An arginine on the face of a helix is the landmark of this site. Its long, partly greasy side chain ends in a positive charge, so a partner can lean on its stem or hydrogen-bond to its tip. It belongs to the target, UPF0235 protein EA376_09720 from Phycisphaerales, and the binder was a 124-residue nanobody. All structures here came from models, and the binding effects were predicted by scoring those interfaces, never measured.

Target sequence: MSAAFVSDDGAGGALIRVKAVPGARSDEISGVLGDRLKVRISAPPEGGKANRAIAKLLARSLGVKPRDVELVAGPSSAEKTFRVAGAEAERVENALSGSS

Starting nanobody: QVQLVESVGGLVQPGDSLRLSCAASGPNFNRYFMAWFRQVPGKEREFVSHISPLGNTNYADSVEGRFTISRDSAKRTVYLQMNTLAPEDTAAYYCAAYRLLSLDLDPDDAIDSWGQGTLVTVSS

Co-folded model of the target and the binder:
Amino acid sequence: MSAAFVSDDGAGGALIRVKAVPGARSDEISGVLGDRLKVRISAPPEGGKANRAIAKLLARSLGVKPRDVELVAGPSSAEKTFRVAGAEAERVENALSGSS
Amino acid sequence: QVQLVESVGGLVQPGDSLRLSCAASGPNFNRYFMAWFRQVPGKEREFVSHISPLGNTNYADSVEGRFTISRDSAKRTVYLQMNTLAPEDTAAYYCAAYRLLSLDLDPDDAIDSWGQGTLVTVSS
Repeated sequence: MSAAFVSDDGAGGALIRVKAVPGARSDEISGVLGDRLKVRISAPPEGGKANRAIAKLLARSLGVKPRDVELVAGPSSAEKTFRVAGAEAERVENALSGSS
Repeated sequence: QVQLVESVGGLVQPGDSLRLSCAASGPNFNRYFMAWFRQVPGKEREFVSHISPLGNTNYADSVEGRFTISRDSAKRTVYLQMNTLAPEDTAAYYCAAYRLLSLDLDPDDAIDSWGQGTLVTVSS
């Protein structure tokens, strides 16, 4: 069993553990690194632009509203956690699994 | 890139039902939004329905309540169940796949792959 990068938030939603990797021309989900979803971004991982870009990318990838994705840990860190409201953790992990 | 193949359509009578399927090949089926579009000769291709990676669905107003989209991850297949067909449903139906939804939740952006289309004719 591989390490999960999504867990139940205890309220009907999901917590996504992310590793933000800078230097990309465009933002993309690029696979799983350990227990984190690797997300390549153009903005530095320490800044709010990266946080907003990742939240937007997750929302667009899952087909949920932007307001349903919020940063809950790691605002200035490359290791971040986002919550997706109203989405079952196993479905979220399945929807984001795989390589780009 | 994903490759899409629709089932054979058909000729049916008003009020009939028909189920279309679309088989996907290639990696990461689970990440794709799957959609159906249709085109009446002489008109632009129009949205029919989509289903998200999470299983959330949307329908064009003209088909809501009559058509149902679904997906089967194990078979890598998306379906369109069309009930209560009417002559205005006559069209070529196309399966489509894309990875990102626009922020306004309209699936008209960035289609990655299209099927070749299958004709559905509802007699008048």

Numbering runs sequentially along each chain, with no antibody scheme. The arginine is the target's Arg60, and the nanobody's CDR3 loop started out against its helix, while CDR1 and CDR2 reached toward the target's last helix and tail. A script chose the mutations, building each mutant on the best design so far, the incumbent. Mutated positions always belong to the nanobody, and the residues they touch to the target.

R31N+L54F+L100D changed all three loops. Arg31 had hydrogen-bonded to the backbone of Leu96 and Ser97, Leu54 had nestled against Leu62, Arg91 and Val92, and Leu100 had rested on Arg60 and Ser61. The mutant was predicted to be a far weaker binder, and no reliable pose emerged. Shortening a hydrogen-bond donor, enlarging one leucine and putting a charge in place of another could each have hurt.

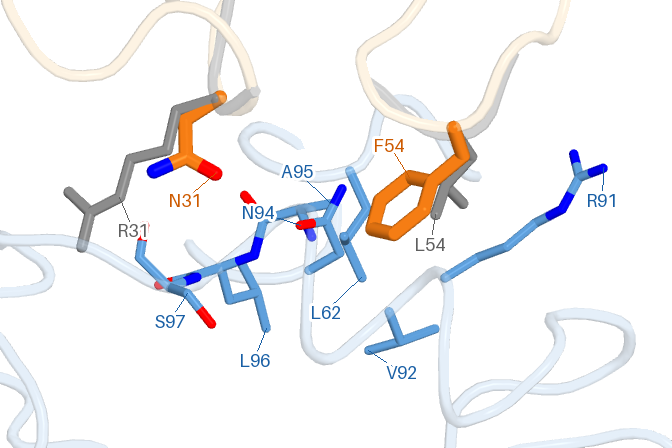
R31N and L54F (old side chains gray, new orange) laid onto the earlier pose, with target residues including Leu62, Arg91 and Ser97 in blue. In every panel, a dashed line is a polar contact in that particular model; the text goes by what most predictions agree on, which may be fewer bonds.

L54P+R99W+L100N replaced the same leucines, along with CDR3's Arg99, which had only grazed Arg60 and Ser61. I read the prediction as a large loss for binding. The model could not place the mutant with confidence. Proline and asparagine both offer less greasy surface than leucine, which may have undone the packing.

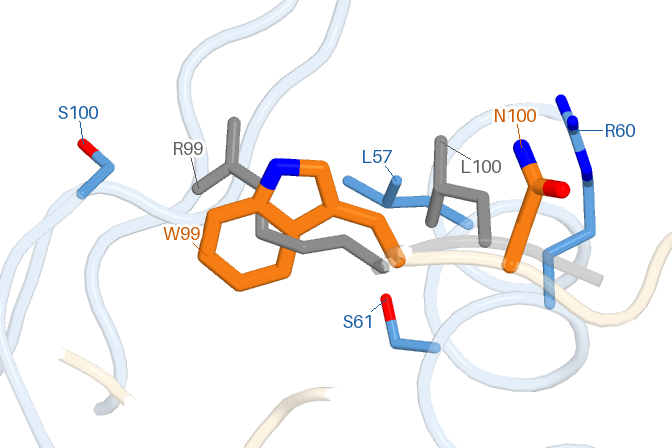
L100N and R99W laid onto the earlier pose, near the target's Leu57, Arg60 and Ser61.

F33L+L101K+S102P altered CDR1's Phe33, which had lain over Ser61 and Gly63, plus Leu101, backbone-bonded to Arg60, and Ser102, which had brushed it. Predicted affinity went sharply down, and the pose became uncertain. Glycine leaves the target's backbone exposed, a surface that plausibly suits a flat ring better than a branched leucine.

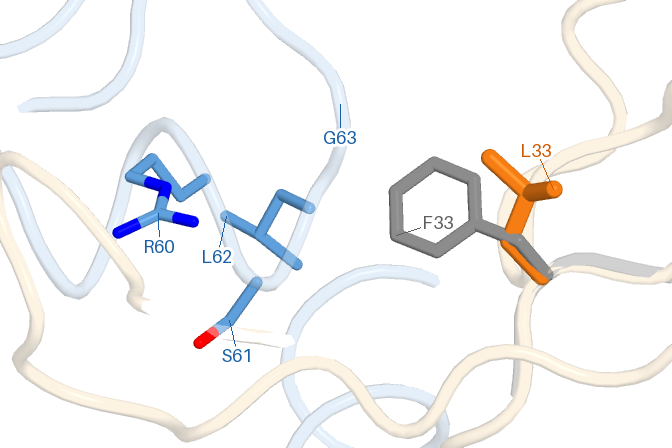
F33L laid onto the earlier pose, by the target's Ser61 and Gly63.

N28K+F33L+L100F involved CDR1's Asn28, which had rested on Gly98, as well as Phe33 and Leu100 on either side of Ser61. The combination was computed to be very unfavorable for binding, again without a trustworthy pose. Keeping positions 33 and 100 hydrophobic was not enough, perhaps because shape mattered too.

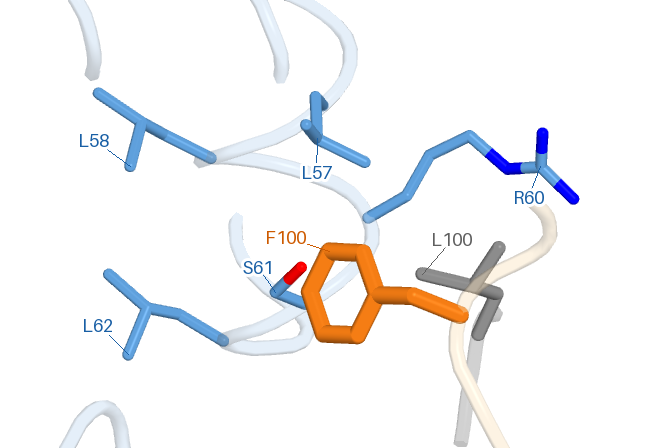
L100F laid onto the earlier pose, beside the target's Leu57, Arg60 and Ser61.

N30G+N56G+D112E removed two asparagines and lengthened an acid. CDR1's Asn30 had hydrogen-bonded to the backbone of Asn94 and Ser97, CDR2's Asn56 had skimmed Gly63, and CDR3's Asp112 had no steady contact. This mutant was the stronger binder in the model and became the incumbent.

The new residues touched almost nothing, but the pose shifted. The binder's Ser52 gained a hydrogen bond to the backbone of Leu62, and the backbones of Pro53 and Leu100 bonded to Arg91 and Ser61. Arg31 let go of Leu96 and Leu100 stopped packing on Ser61, while Leu101 traded its backbone pairing with Arg60 for one with Ile29. The glycines may have let the loops settle differently, though no mutation was tested alone.

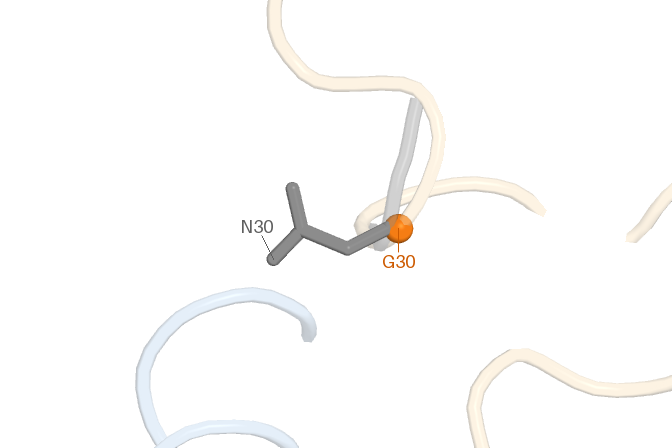
N30G with the old binder laid onto the mutant's pose, where no target residue is close enough to draw.

L101S+S102G+L103I changed the stretch of CDR3 now lying along a target strand and the loop before it. Leu101 had packed on Ile29, and Ser102 had bonded to Asp27's backbone. Leu103 had paired backbones with Asp27 and packed against it, Ala53, Lys56 and Leu57. To my eye, the prediction was a plain loss. Both backbone pairings survived, but Ser101 no longer packed on Ile29, Gly102 lacked serine's bond, and Ile103 missed Ala53. Backbone pairing apparently needed side-chain support.

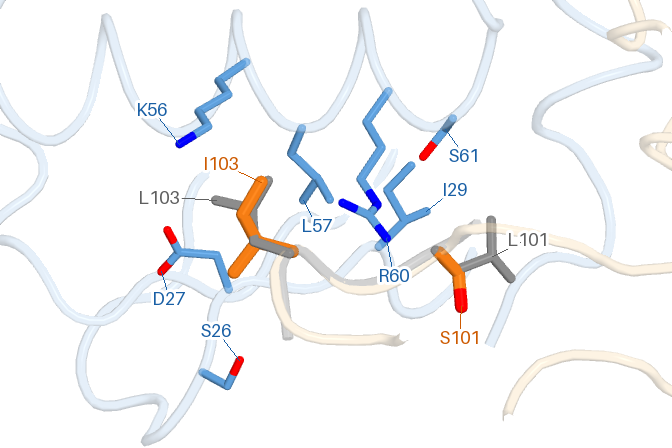
L103I and L101S among the target's Asp27, Ile29, Lys56 and Leu57.

D104S+D106T+I111V worked on CDR3's periphery, where Asp104 had grazed Ser26, Asp106 had grazed Arg60, and Ile111 had no lasting contact. Computed affinity went up, and the mutant took over as incumbent. The contacts stayed the same and do not explain the gain. Shedding negative charge near the target's Asp27 and Glu28 is one possibility.

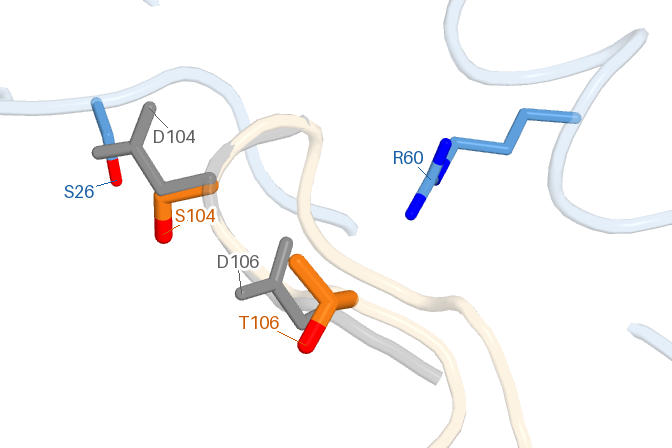
D104S and D106T next to the target's Ser26 and Arg60.

Y98F+L105E+D109E also stayed in CDR3. Of the old residues, only Leu105 had a steady contact, a hydrogen bond from its backbone to Arg60. The set was predicted to be roughly neutral for binding and was not kept. Glu105 preserved that bond, which needs no particular side chain, but formed no salt bridge with Arg60. The binder's Ser102 lost its contacts with Asp27 and Glu28.

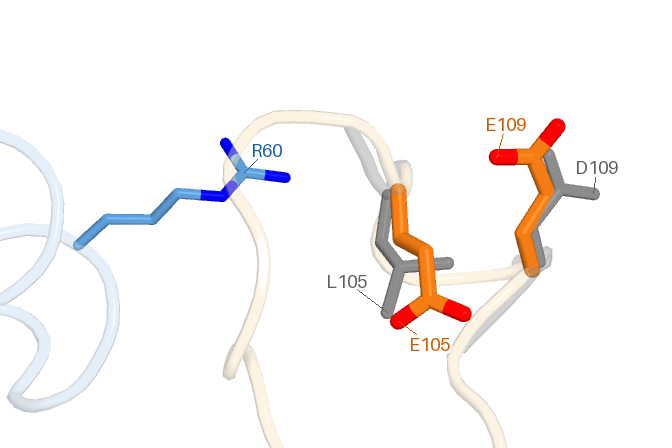
L105E and D109E, shown with the target's Arg60.

P53S+S102Y+T106E replaced CDR2's Pro53, which had sat on Ala95 and backbone-bonded to Arg91. Ser102 had bonded to Asp27 and leaned on Glu28, and Thr106 had brushed Arg60. The mutant came out a much weaker predicted binder, with no dependable pose. Losing proline may have loosened CDR2, and tyrosine may have crowded the strand.

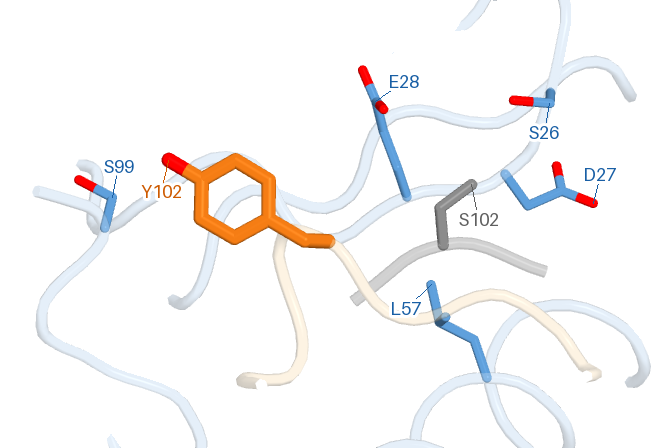
S102Y laid onto the earlier pose, near the target's Asp27 and Glu28.

G30F+R99H+L103I took on Gly30, which had hardly touched Asn94, and Arg99, which by now bonded to the backbone of Ser97 and Gly98. Leu103 had packed on Asp27, Lys56 and Leu57. I count this a large predicted loss. Phe30 only skimmed the surface, His99 had no steady contact, Ile103 lost Leu57, and Ser102 slipped off Glu28. Histidine was probably too short to reach the tail, and isoleucine's early branch seemed a poorer fit than leucine.

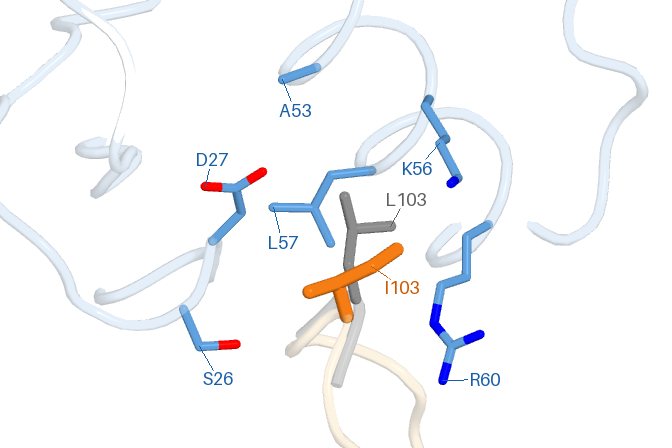
L103I beside the target's Asp27, Lys56 and Leu57.

R31Y+L103F+L105Y brought in three aromatic rings. Arg31 had packed on Asn94 and bonded to Ser97, Leu103 had paired with Asp27, and Leu105's backbone had held Arg60. Modelled affinity dropped steeply. Tyr31 packed on Asn94 and Gly98 without the hydrogen bond, Phe103 lay on Lys56, Leu57 and Arg60 but left Asp27, and Tyr105 merely grazed Arg60. Ser102 picked up a backbone bond to Arg60, yet the rings seem to have cost more in hydrogen bonds than they returned in packing.

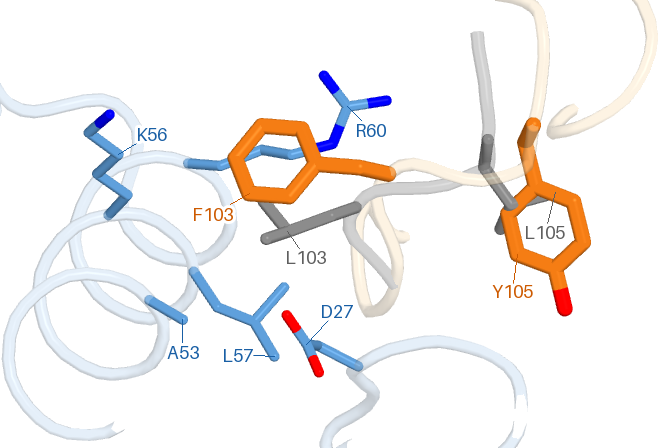
L103F and L105Y with the target's Asp27, Lys56, Leu57 and Arg60.

R31I+L54D+L103E changed Arg31 at the tail, Leu54 against Leu62, Arg91 and Val92, and Leu103 against Asp27, Lys56 and Leu57. It was predicted to be strongly unfavorable, and the model found no convincing pose. Arg91 and Lys56 might look like partners for acids, but the leucines had been packing there, and burying a carboxylate is costly.

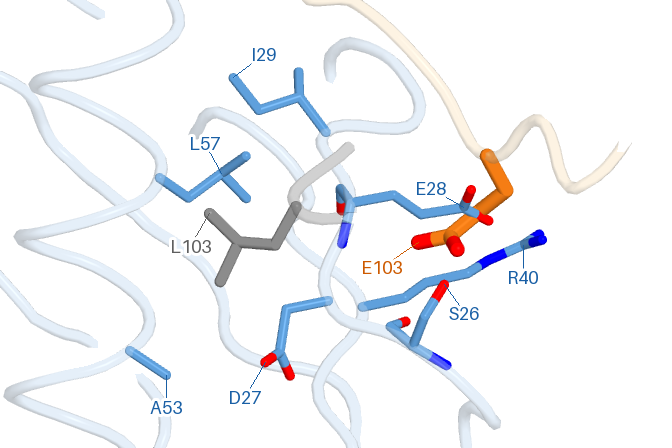
L103E laid onto the earlier pose, among the target's Asp27, Glu28, Ala53 and Leu57.

P53V+L101A+L105P altered Pro53 on Ala95, Leu101 on Ile29, and Leu105 at Arg60. The model made this mutant far weaker than the incumbent and could not seat it reliably. Alanine would cover little of Ile29, and moving proline out of one loop and into another may have distorted both.

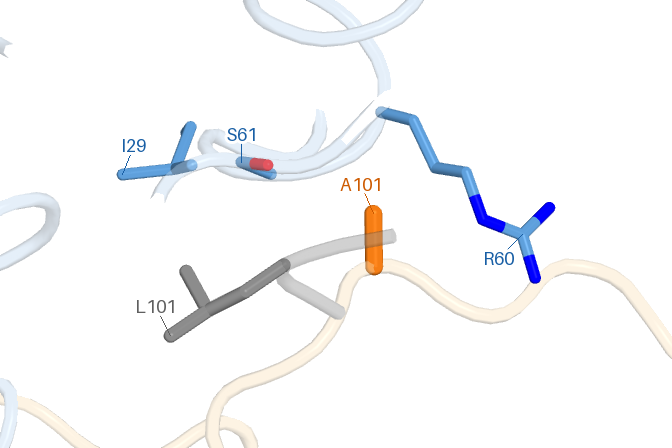
L101A laid onto the earlier pose, near the target's Ile29, Arg60 and Ser61.

G30N+F33L+S102P restored the original asparagine where glycine had grazed Asn94. It also replaced Phe33, over Ser61 and Gly63, and Ser102, beside Asp27 and Glu28. As I see it, this was a heavy predicted loss, and no firm pose remained. Proline might disrupt the neighboring backbone pairings, but with the ring gone too, the reversion could not be judged separately.

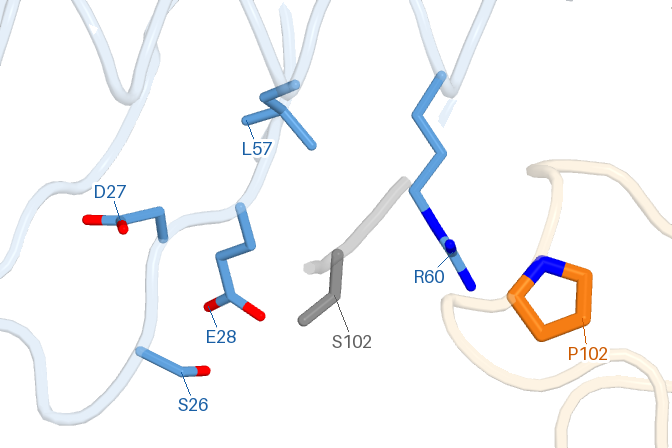
S102P laid onto the earlier pose, by the target's Asp27, Glu28 and Leu57.

G55R+R99L+S102G changed CDR2's Gly55, which had just reached Arg91, along with Arg99 and Ser102, bonded to the tail and Asp27 respectively. Expected affinity fell a long way, and the placement was unreliable. Neither leucine nor glycine can donate a side-chain hydrogen bond, and Arg55 may have been repelled by the target's Arg91.

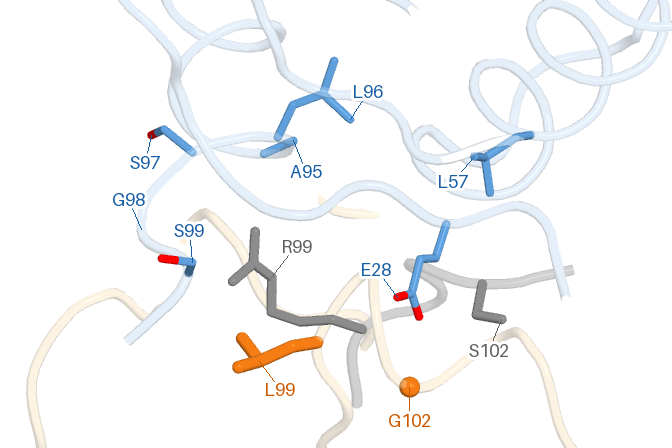
S102G and R99L laid onto the earlier pose, with the target's Glu28, Ser97 and Gly98.

L100R+S102N+L105P replaced Leu100, which had packed on Arg60 and backbone-bonded to Ser61, together with Ser102 at Asp27 and Leu105 at Arg60. The calculation rated it highly unfavorable and gave no secure pose. Arg100 would set one positive charge beside another, and Pro105 could have bent the backbone that held Arg60.

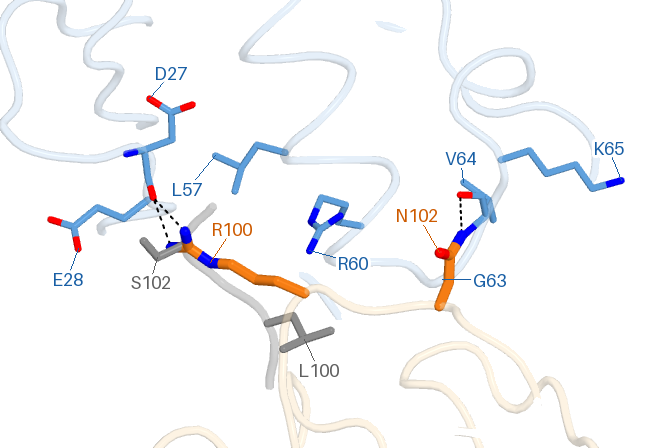
L100R and S102N near the target's Asp27, Glu28 and Arg60.

M34I+D108L+D109E changed one CDR1 and two CDR3 residues, none in steady contact with the target. The mutant was predicted to bind more strongly and became the incumbent. The new residues made no steady contacts either, and Ser102 lost its hold on Asp27 and Glu28, so the interface does not explain the gain. Better support for the loops, or one fewer negative charge, may have helped.

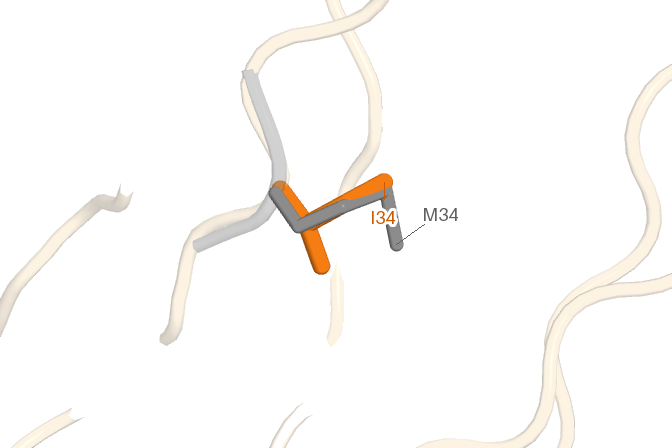
M34I, with no target residue near enough to be drawn.

F33L+L54M+T106L stayed hydrophobic where Phe33 had covered Ser61 and Gly63 and Leu54 had met Leu62 and Arg91, and replaced Thr106 at the edge of Arg60. I take the prediction as a large loss, with the pose unresolved. Every mutant carrying F33L or a replacement for Leu54 had now ended that way, which suggests shape-specific packing, though neither position was changed alone.

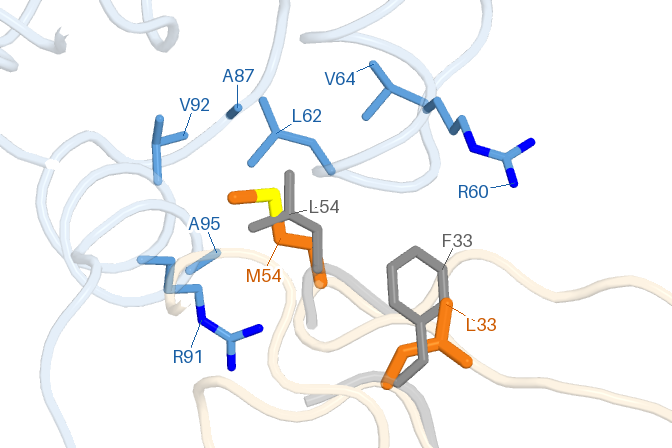
L54M and F33L laid onto the earlier pose, near the target's Leu62, Arg91 and Val92.

S52G+R99S+L100F changed Ser52, which had bonded to Leu62's backbone and touched Gly63. Arg99 had bonded to the backbone of Ala95 and Ser97, and Leu100 had rested on Arg60. Predicted affinity was far lower. Phe100 still packed on Arg60 and made a backbone bond to Ser61, but Gly52 and Ser99 had no steady contacts. Arg31 moved from Asn94 to Ala95 and Gly98, and Pro53 met Leu62. The lost hydrogen bonds seem the likeliest cause.

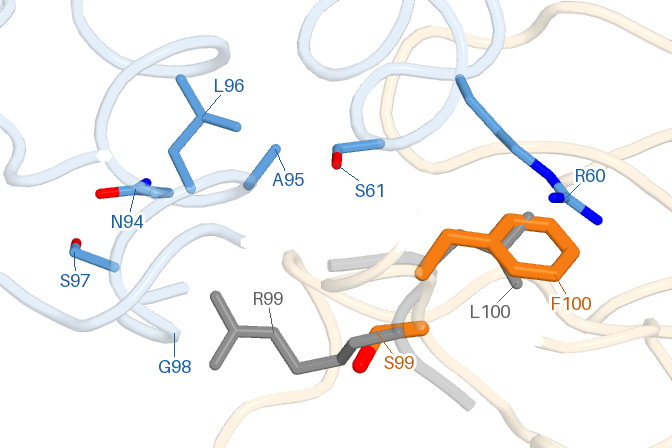
R99S and L100F with the target's Arg60, Ser61, Ala95 and Ser97.

The best design overall combined N30G+N56G+D112E, D104S+D106T+I111V and M34I+D108L+D109E. It was predicted to bind far better than the start, with a confidently modelled interface.

Final nanobody: QVQLVESVGGLVQPGDSLRLSCAASGPNFGRYFIAWFRQVPGKEREFVSHISPLGGTNYADSVEGRFTISRDSAKRTVYLQMNTLAPEDTAAYYCAAYRLLSLSLTPLEAVESWGQGTLVTVSS

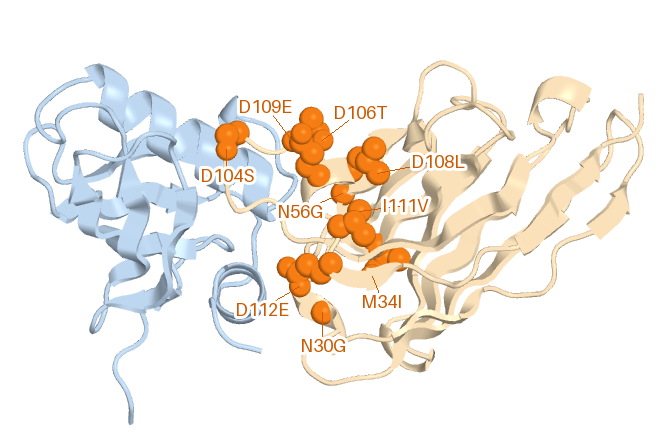
The final complex, target in pale blue and binder in pale orange, with side chains that differ from the start as orange spheres.

The predictions favor a binder that holds this target in three places. Along the strand and the Arg60 helix, they favor leucines in CDR3: Leu100 on Arg60, Leu101 paired with and packed on Ile29, and Leu103 paired with Asp27 and tucked against Lys56, Leu57 and Arg60. Position 105 lends its backbone to Arg60 and tolerated glutamate. At the end of that helix, they favor Phe33's ring over Ser61 and Gly63 and Ser52's hydroxyl on Leu62's backbone, with Pro53 on Ala95 and Leu54 against Leu62 and Arg91. At the last helix and tail, they favor long donors, with Arg31 and Arg99 reaching Asn94 and the backbone of Ala95, Ser97 and Ser99.

The mutations came in groups, so these assignments are inferences. The predictions argue against charges in place of the leucines at 54, 100, 101 and 103, shorter residues in place of the two arginines, prolines in CDR3's contact stretch, and even mild swaps of Phe33, Leu54 or Leu103. The predicted gains came from around that core, in mutants with glycines at 30 and 56 and fewer aspartates on the flank of CDR3.